A minibinder against an Anaeromyxobacter DUF2383 domain-containing protein

The target is a DUF2383 domain-containing protein from Anaeromyxobacter.

Target sequence: MKESHVIAELSRLMELEIDALQAYDVAIAWVGGAGTTIGGELARFKVEHQRHALALHEALHALGGRAPDVEPDVQGVVIGALTPPLRRLNAQELLEAMRWNEQLTTAVYRKVLGTPLPADVRALVERAGDDEQRHLAWLEEALARAIWLDTSSVAALP

Starting binder sequence: KYAGLEGFSTFQIVFIMAGKAVEKKAPNDEENRKKGVDALVDIFDMYLEYKKNGESMKDFAKEAIDYLKSNKDLKIDHEILDELEKELV

Predicted starting complex, target first:
């Protein structure tokens, strides 16, 4: 196994996890916070993404790799007050976006696991990927049950 | 502070709009959604390369939109993608 390959794959996963945290922050705020049924579950998933990012960073450091620069490119595309489609997802569309995010995360983890990895790195990536599968399963069930129709699941939205 | 409601990465913008375009064109089509996810895996790698090279995020987003529109196996609403492209000015 090439050490540079392992460093590159862990970097890729770490960048993916950091981008996911931003999406969860938006989703939790949109549904009215962690005190709602949906917001509470999303907040628990966010904590797991944070743990994954930390574990990936530690594994990179142990291999002598440099953590990627994960600062957001918030100036790359201007989203003003006149671009409402990105800020005005309804509850169903929000859950679909989060499912889409977990499908992407799951797919990337599966791709990495399809490559040669040291045993300890493989175990880390497997455990993180299992968490992503649990997130995806919950989101799929939430969509199938249309849970946003229960007023306790979200706060009143503008 | 958090990258909350005030900030989106360029990848997140492309990602969200692609998802809306896929669901609009082929609602509840799991096979098509998986094809969209595979395309976004490729686009995430493009994004990381643009970031590494200090390249324009506007150029990244245009390349990503073109990649999605050129995918003949993917059912995706081009009108939504065209609206995103207009916002990149």

Every structure and every statement about binding here comes from computation, with no experimental measurement behind it.

The first mutant changes aspartate 45 to serine and lysine 51 to arginine in the binder's second helix, where the original residues form salt bridges with the target's Arg12 and Glu15, respectively. With these substitutions, predicted binding appears unaffected. Ser45 hydrogen-bonds to Arg12, while Arg51 keeps the Glu15 bridge and reaches the backbone of target Glu71. Both polar pairings survive in some form, which may explain the tie. The starting binder remains the best design so far.

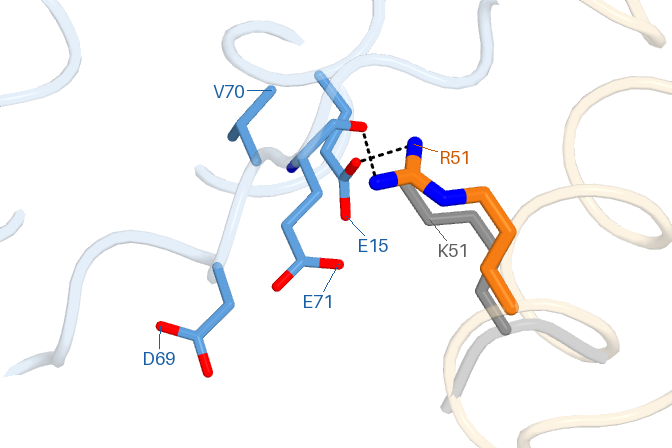
Lysine 51 to arginine near Glu15 and Glu71, with the old side chain gray, the new one orange and target residues blue. Throughout, dashed lines are the polar contacts of just the one model drawn; a bond that most other predictions lack is treated as absent in the text.

Also in the second helix, valine 37 to tyrosine is paired with leucine 40 to isoleucine. Both original residues rest against the target's Trp100, and Val37 also meets Gln103. Relative to the best design so far, this mutant is predicted to bind worse. The new residues keep those partners and Ile40 adds target Leu104, but the binder's Arg33 loses Gln103. The tyrosine ring may crowd its neighbors. The pair is dropped.

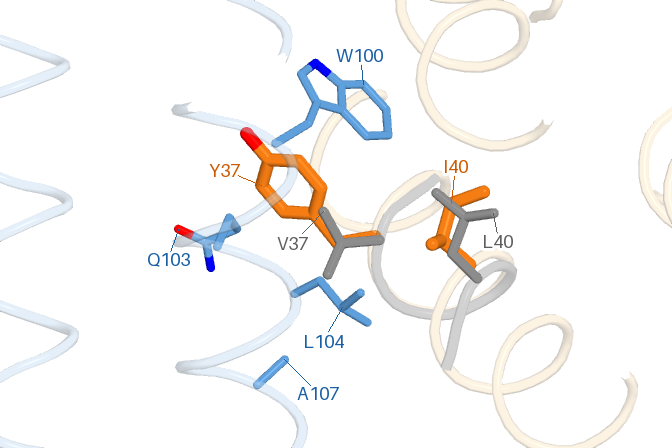
Valine 37 to tyrosine and leucine 40 to isoleucine beside target Trp100, Gln103 and Leu104.

The next mutant changes glutamate 6 to glutamine, at an N-terminal loop position with no steady partner, and valine 37 to phenylalanine, beside target Trp100 and Gln103. The pair seems to diminish predicted affinity and is discarded. Gln6 only grazes target Val26. Phe37 keeps valine's partners, but binder Arg33 again loses Gln103, and binder Gln12 trades target Asp19 for Asn101. The recurrence suggests that a ring is too bulky at position 37.

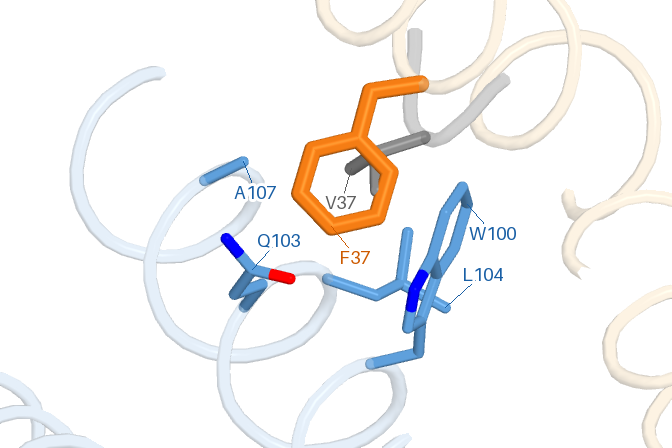
Valine 37 to phenylalanine beside target Trp100 and Gln103.

Arginine 33 to methionine comes with leucine 40 to proline. In the second helix, Arg33 lies along target Arg99, Trp100 and Gln103, despite sharing Arg99's charge, and Leu40 touches Trp100. If these substitutions were made, binding would be expected to suffer. Met33 retains only Trp100, and Pro40 merely brushes target Leu104. Lost packing and proline's tendency to distort helices plausibly outweigh any relief from repulsion. Neither is kept.

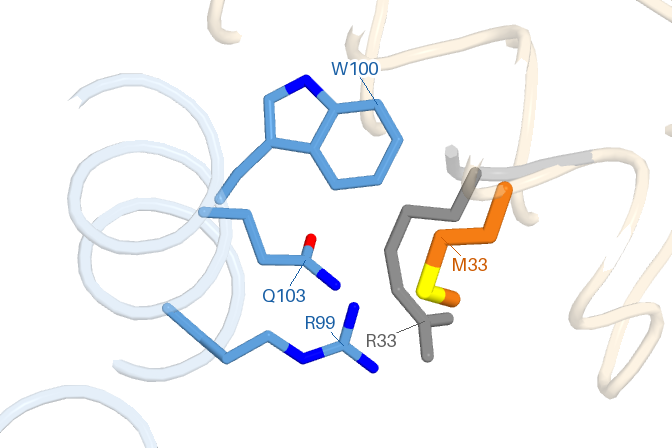
Arginine 33 to methionine near target Arg99, Trp100 and Gln103.

Alanine 3 to histidine alters a loop residue without steady contacts, and glutamate 87 to tyrosine a fourth-helix residue that skims target Val78. In this model, the binder appears no better or worse at binding. His3 grazes target Arg87 and Tyr87 leans on target Thr83, contacts probably too peripheral to matter. The best design so far is unchanged.

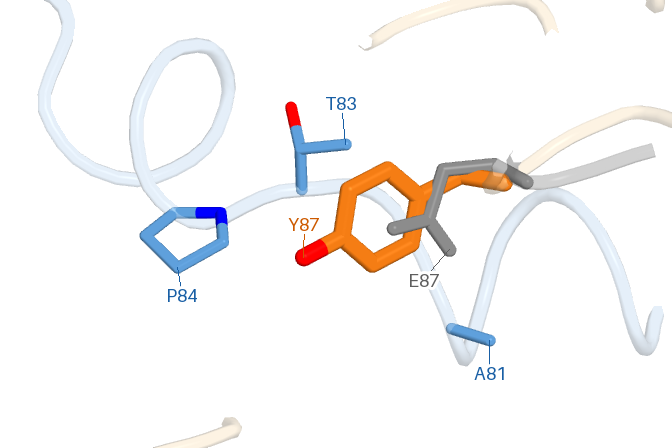
Glutamate 87 to tyrosine near target Ala81, Thr83 and Pro84.

Glutamine 12 to arginine accompanies leucine 40 to lysine. From the first helix, Gln12 hydrogen-bonds to the backbone of target Asp19, while Leu40 sits against Trp100. This variant is predicted to bind worse and is set aside. Arg12 gains a salt bridge to Asp19 and a hydrogen bond to target Asn101, but Lys40 makes only glancing contacts, and binder Val22 and Arg33 come away from Trp100. A charge probably suits this hydrophobic patch poorly.

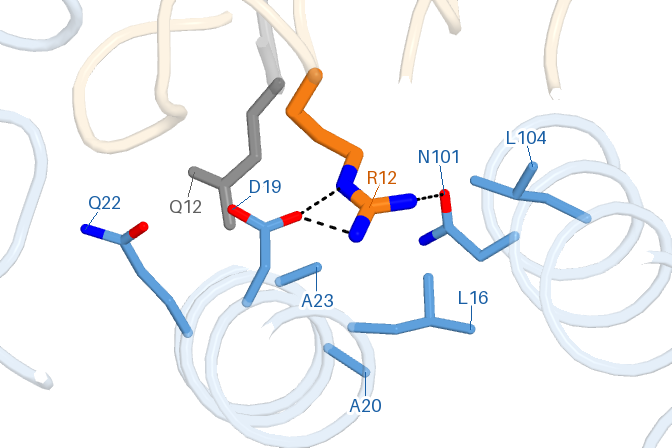
Glutamine 12 to arginine near target Asp19 and Asn101.

Valine 22 to alanine, in the first helix, is combined with valine 37 to isoleucine, in the second. Both valines touch target Trp100, and Val37 also meets Gln103. In the presence of these substitutions, predicted binding appears enhanced. Ala22 still touches Trp100, Ile37 extends to target Leu104, and binder Glu23 gains a hydrogen bond to Trp100. Isoleucine may fill space without a ring's bulk, though the smaller alanine could contribute too. Both substitutions are carried forward in the new best design so far.

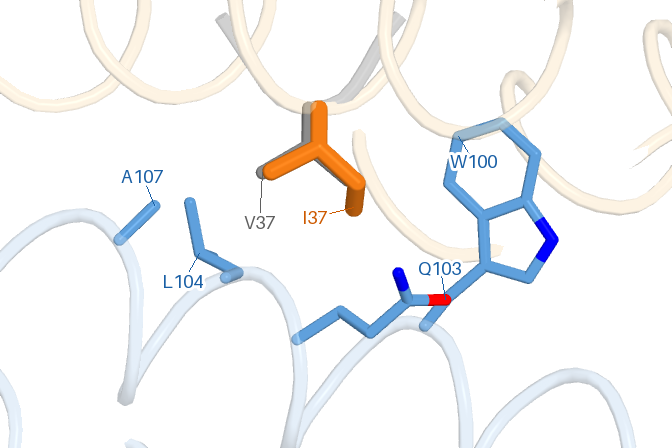
Valine 37 to isoleucine beside target Trp100, Gln103 and Leu104.

Leucine 40 to valine and aspartate 45 to valine replace residues that contact target Trp100 and Arg12, respectively. Compared with the best design so far, the mutant is expected to bind worse and is not retained. Val40 touches target Leu104 instead of Trp100, and Val45 scarcely reaches Arg12. Valine may be too short at 40, and unlike the earlier serine it offers no polar group at 45.

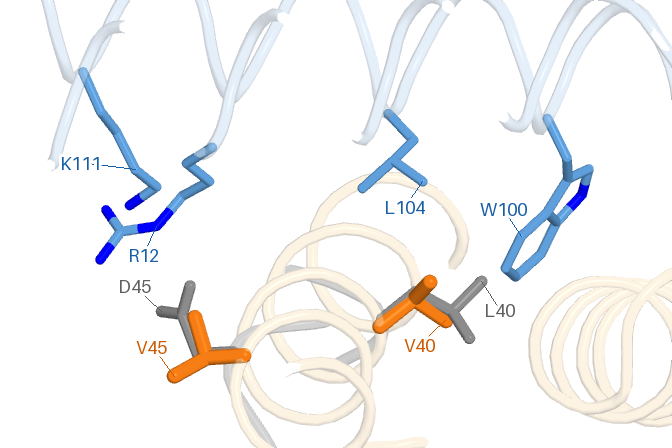
Leucine 40 to valine and aspartate 45 to valine, with target Arg12, Trp100 and Leu104.

Threonine 10 to glutamate is tried with arginine 33 to lysine. Thr10, in the first helix, hydrogen-bonds to target Asp73 and touches Val77. Arg33 lies along Arg99, Trp100 and Gln103, and now also bridges to Glu140. The pair seems to lower predicted affinity and is dropped. Glu10 finds no steady partner, plausibly because Asp73 repels it. Lys33 keeps Trp100 and the like charge near Arg99, but loses Gln103 and Glu140.

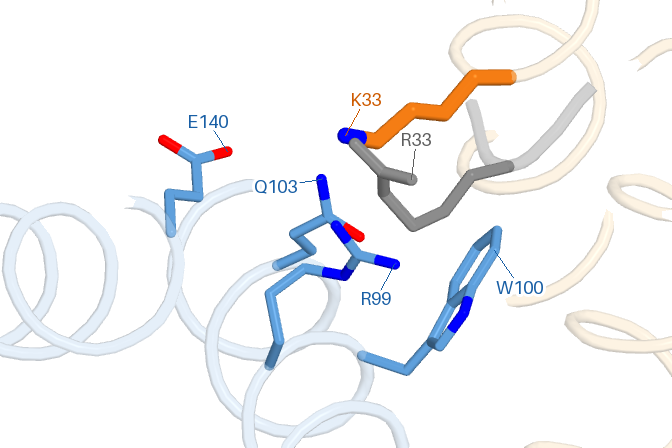
Arginine 33 to lysine near target Arg99, Trp100, Gln103 and Glu140.

Methionine 57 to leucine changes a third-helix residue resting on target Asp73 and Gly76, and valine 89 to isoleucine changes the C-terminal residue, which skims Val77 and Val78. Were these made, predicted binding would be essentially untouched. Leu57 shifts to target Gln75 and Ile89 has no steady partner, suggesting a tolerant edge of the interface. Neither is adopted.

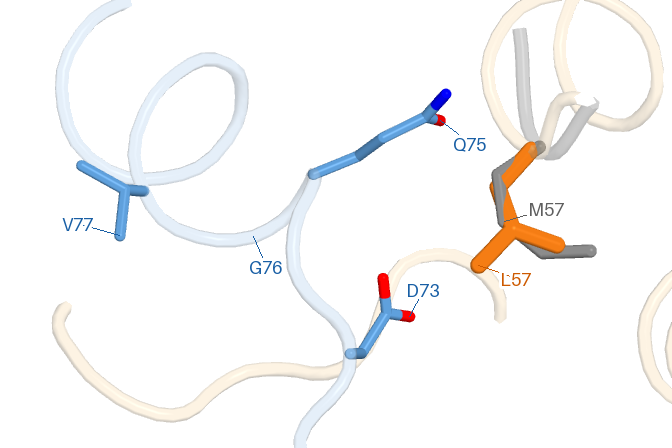
Methionine 57 to leucine near target Asp73, Gln75 and Gly76.

Another mutant changes lysine 20 to glutamate in the first helix and lysine 51 to valine in the second. These lysines form salt bridges with target Glu93 and Glu15, respectively. In this model, the binder appears far worse at binding, and the pair is discarded. Neither new residue holds a steady contact. Losing both bridges and placing an acid near Glu93 likely explains the large drop, though each substitution's share is unknown.

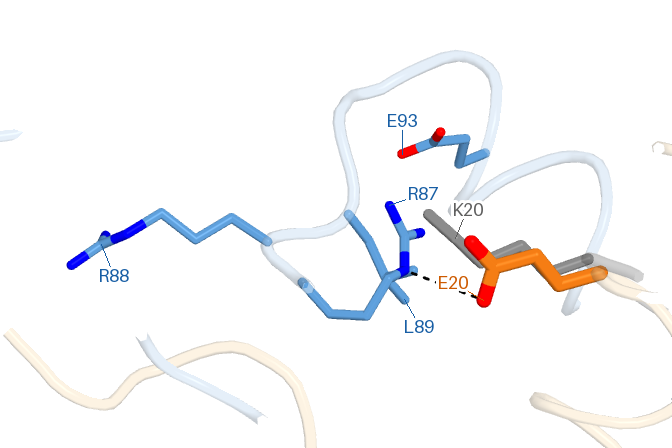
Lysine 20 to glutamate near target Arg88 and Glu93.

Glycine 4 to serine alters a loop residue that brushes target Val26, and phenylalanine 15 to tyrosine alters a first-helix residue lying against Trp100 and Asn101. This variant is predicted to bind better. Ser4 only grazes target Arg87, while Tyr15 gives up Trp100 and hydrogen-bonds to Asn101. In the binder's fourth helix, Ile80 gains target Leu86 and Glu83 bonds to Thr83. The tyrosine hydroxyl may suit its partly polar surroundings, but its effect cannot be separated from the serine's. Both substitutions join the best design so far.

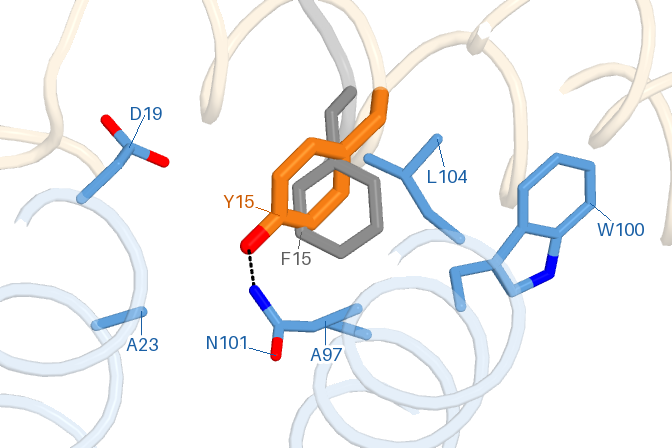
Phenylalanine 15 to tyrosine near target Trp100 and Asn101.

Phenylalanine 8 to leucine is paired with glutamate 87 to aspartate. Phe8, in the N-terminal loop, touches target Ala23, Val26 and Leu89, while Glu87 now engages Ala81 and Leu82. Predicted binding appears unaffected. Leu8 loses Leu89, and Asp87 switches to a hydrogen bond with target Thr83 and a salt bridge with Arg87. Gains and losses may cancel, and neither substitution is kept.

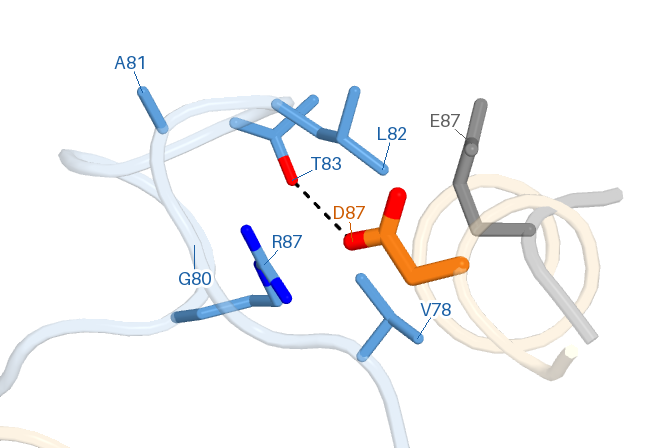
Glutamate 87 to aspartate near target Ala81, Leu82, Thr83 and Arg87.

Alanine 3 to valine comes with tyrosine 15 to tryptophan. Ala3 now touches target Trp30 and pairs backbones with Leu89, while Tyr15 bonds to Asn101. Relative to the best design so far, this mutant is expected to bind about the same and is not adopted. Val3 adds target Val26 and Leu94. Trp15 hydrogen-bonds to Asp19 and contacts Ala23, Ala97 and Asn101, so either aromatic hydrogen-bond donor seems to fit.

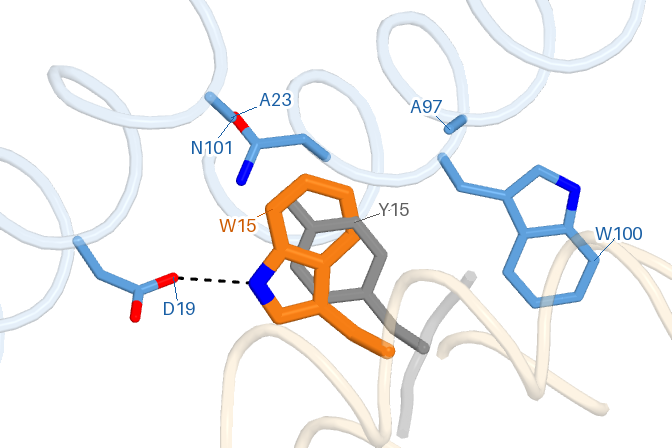
Tyrosine 15 to tryptophan near target Asp19, Ala23, Ala97 and Asn101.

Glutamine 12 to asparagine shortens a residue that bonds to target Asp19 and touches Ala23, while leucine 84 to arginine changes a fourth-helix residue skimming Leu82. The pair seems to leave predicted affinity intact. Asn12 keeps both partners, and Arg84 reaches target Ala81, Leu82 and Pro85, perhaps offsetting contacts lost by binder Ile80 and Glu83. Neither goes forward.

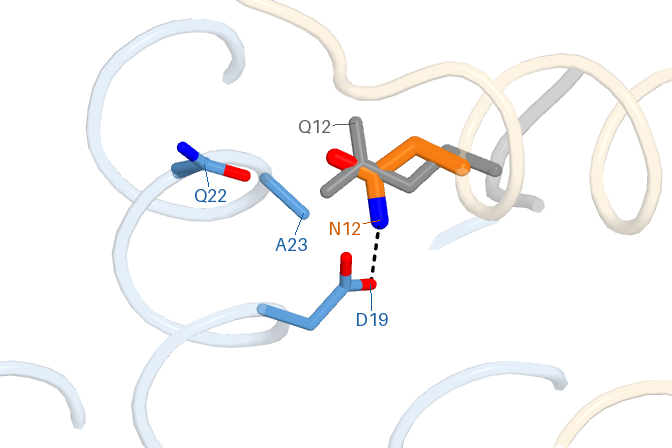
Glutamine 12 to asparagine near target Asp19 and Ala23.

Leucine 5 to alanine is combined with phenylalanine 11 to serine. Leu5, in the loop, touches target Ile79, Arg87 and Leu89, and Phe11, in the first helix, meets Leu104. If these were made, binding would be expected to stay much the same. Ala5 has no steady partner, Ser11 bonds to target Asp19, and binder Tyr15 trades its Asn101 bond for contact with Leu104. The contacts do not really explain why so much loss is tolerated. The best design so far stands.

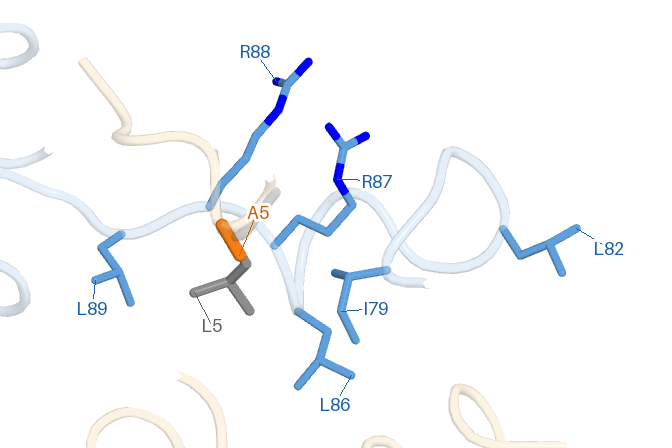
Leucine 5 to alanine near target Ile79, Arg87 and Leu89.

Glutamate 23 to lysine changes a first-helix residue near the like-charged target Glu96. It comes with glutamate 83 to isoleucine, at a position that bonds to target Thr83 and touches Leu82 and Leu86. In this model, the binder appears worse at binding, and the pair is dropped. Lys23 forms a salt bridge with Glu96, but Ile83 keeps only Leu86, binder Ala22 loses Trp100, and binder Ile37 loses Leu104. Those losses may outweigh the better charge pairing.

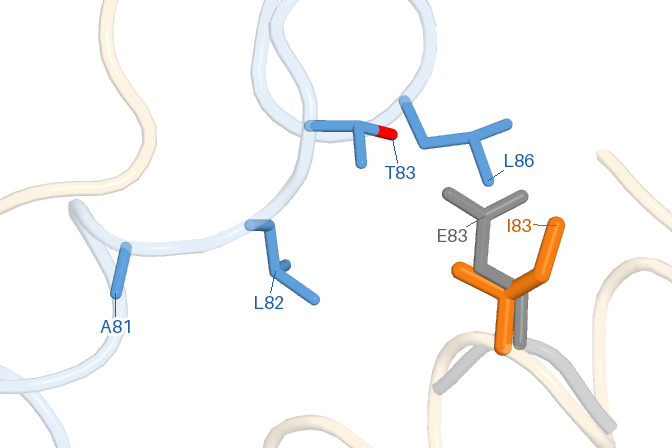
Glutamate 83 to isoleucine near target Leu82, Thr83 and Leu86.

Alanine 3 to valine returns with arginine 33 to tryptophan. Ala3 contacts target Trp30 and Leu89, and Arg33 lies along Arg99, Trp100 and Gln103. This variant is predicted to bind about the same and is not kept. Val3 preserves the backbone pairing, and Trp33 touches Trp100 and hydrogen-bonds to Gln103. Methionine and lysine both lacked that bond, so it may matter more than charge here.

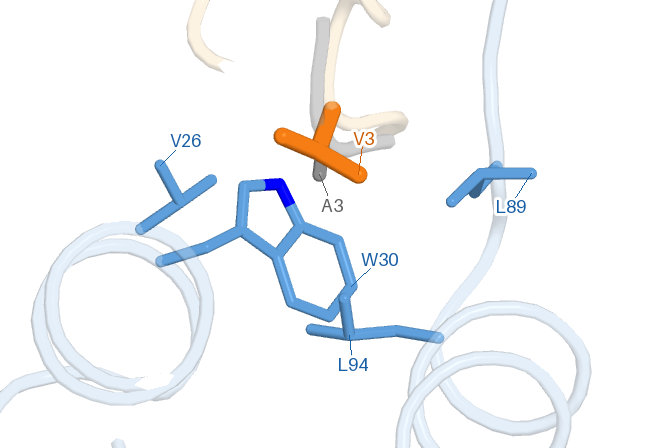
Alanine 3 to valine near target Val26, Trp30 and Leu89.

The best design overall has a confidently predicted interface and is expected to bind better than the starting binder. It carries glycine 4 to serine, phenylalanine 15 to tyrosine, valine 22 to alanine and valine 37 to isoleucine.

Final binder sequence: KYASLEGFSTFQIVYIMAGKAAEKKAPNDEENRKKGIDALVDIFDMYLEYKKNGESMKDFAKEAIDYLKSNKDLKIDHEILDELEKELV

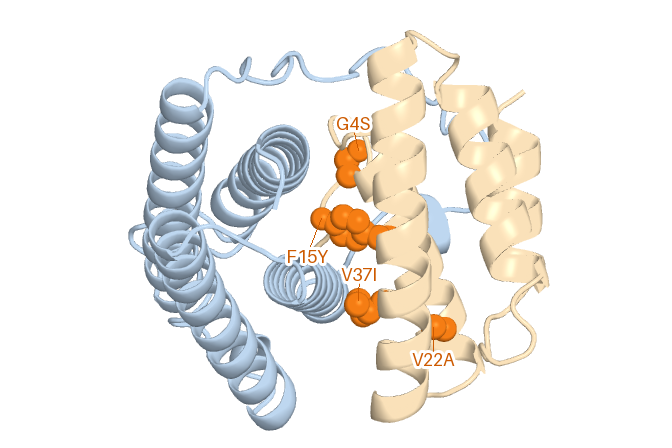
The final complex, with the target pale blue, the binder pale orange and side chains that differ from the start as orange spheres.

The predictions favor close hydrophobic packing around the target's Trp100, Gln103 and Leu104, with isoleucine at binder position 37, leucine at 40 and alanine at 22. They also favor an aromatic hydrogen-bond donor at 15, near target Asn101, and a side chain at 33 that reaches both Trp100 and Gln103. Around this patch, the preferred designs place positive charges at binder positions 20 and 51 for target Glu93 and Glu15, a small polar residue at 45 for Arg12, threonine at 10 for Asp73 and glutamate at 83 for Thr83. The binder's N-terminal loop and position 57 appear more forgiving.

Because every substitution was tested with a partner, individual effects remain inferences. The predictions argue against rings at 37, replacing Leu40, putting acids at 10 or 20, and gaining a salt bridge at the cost of packing around target Trp100. Above all, they disfavor giving up the salt bridges of binder Lys20 and Lys51 together.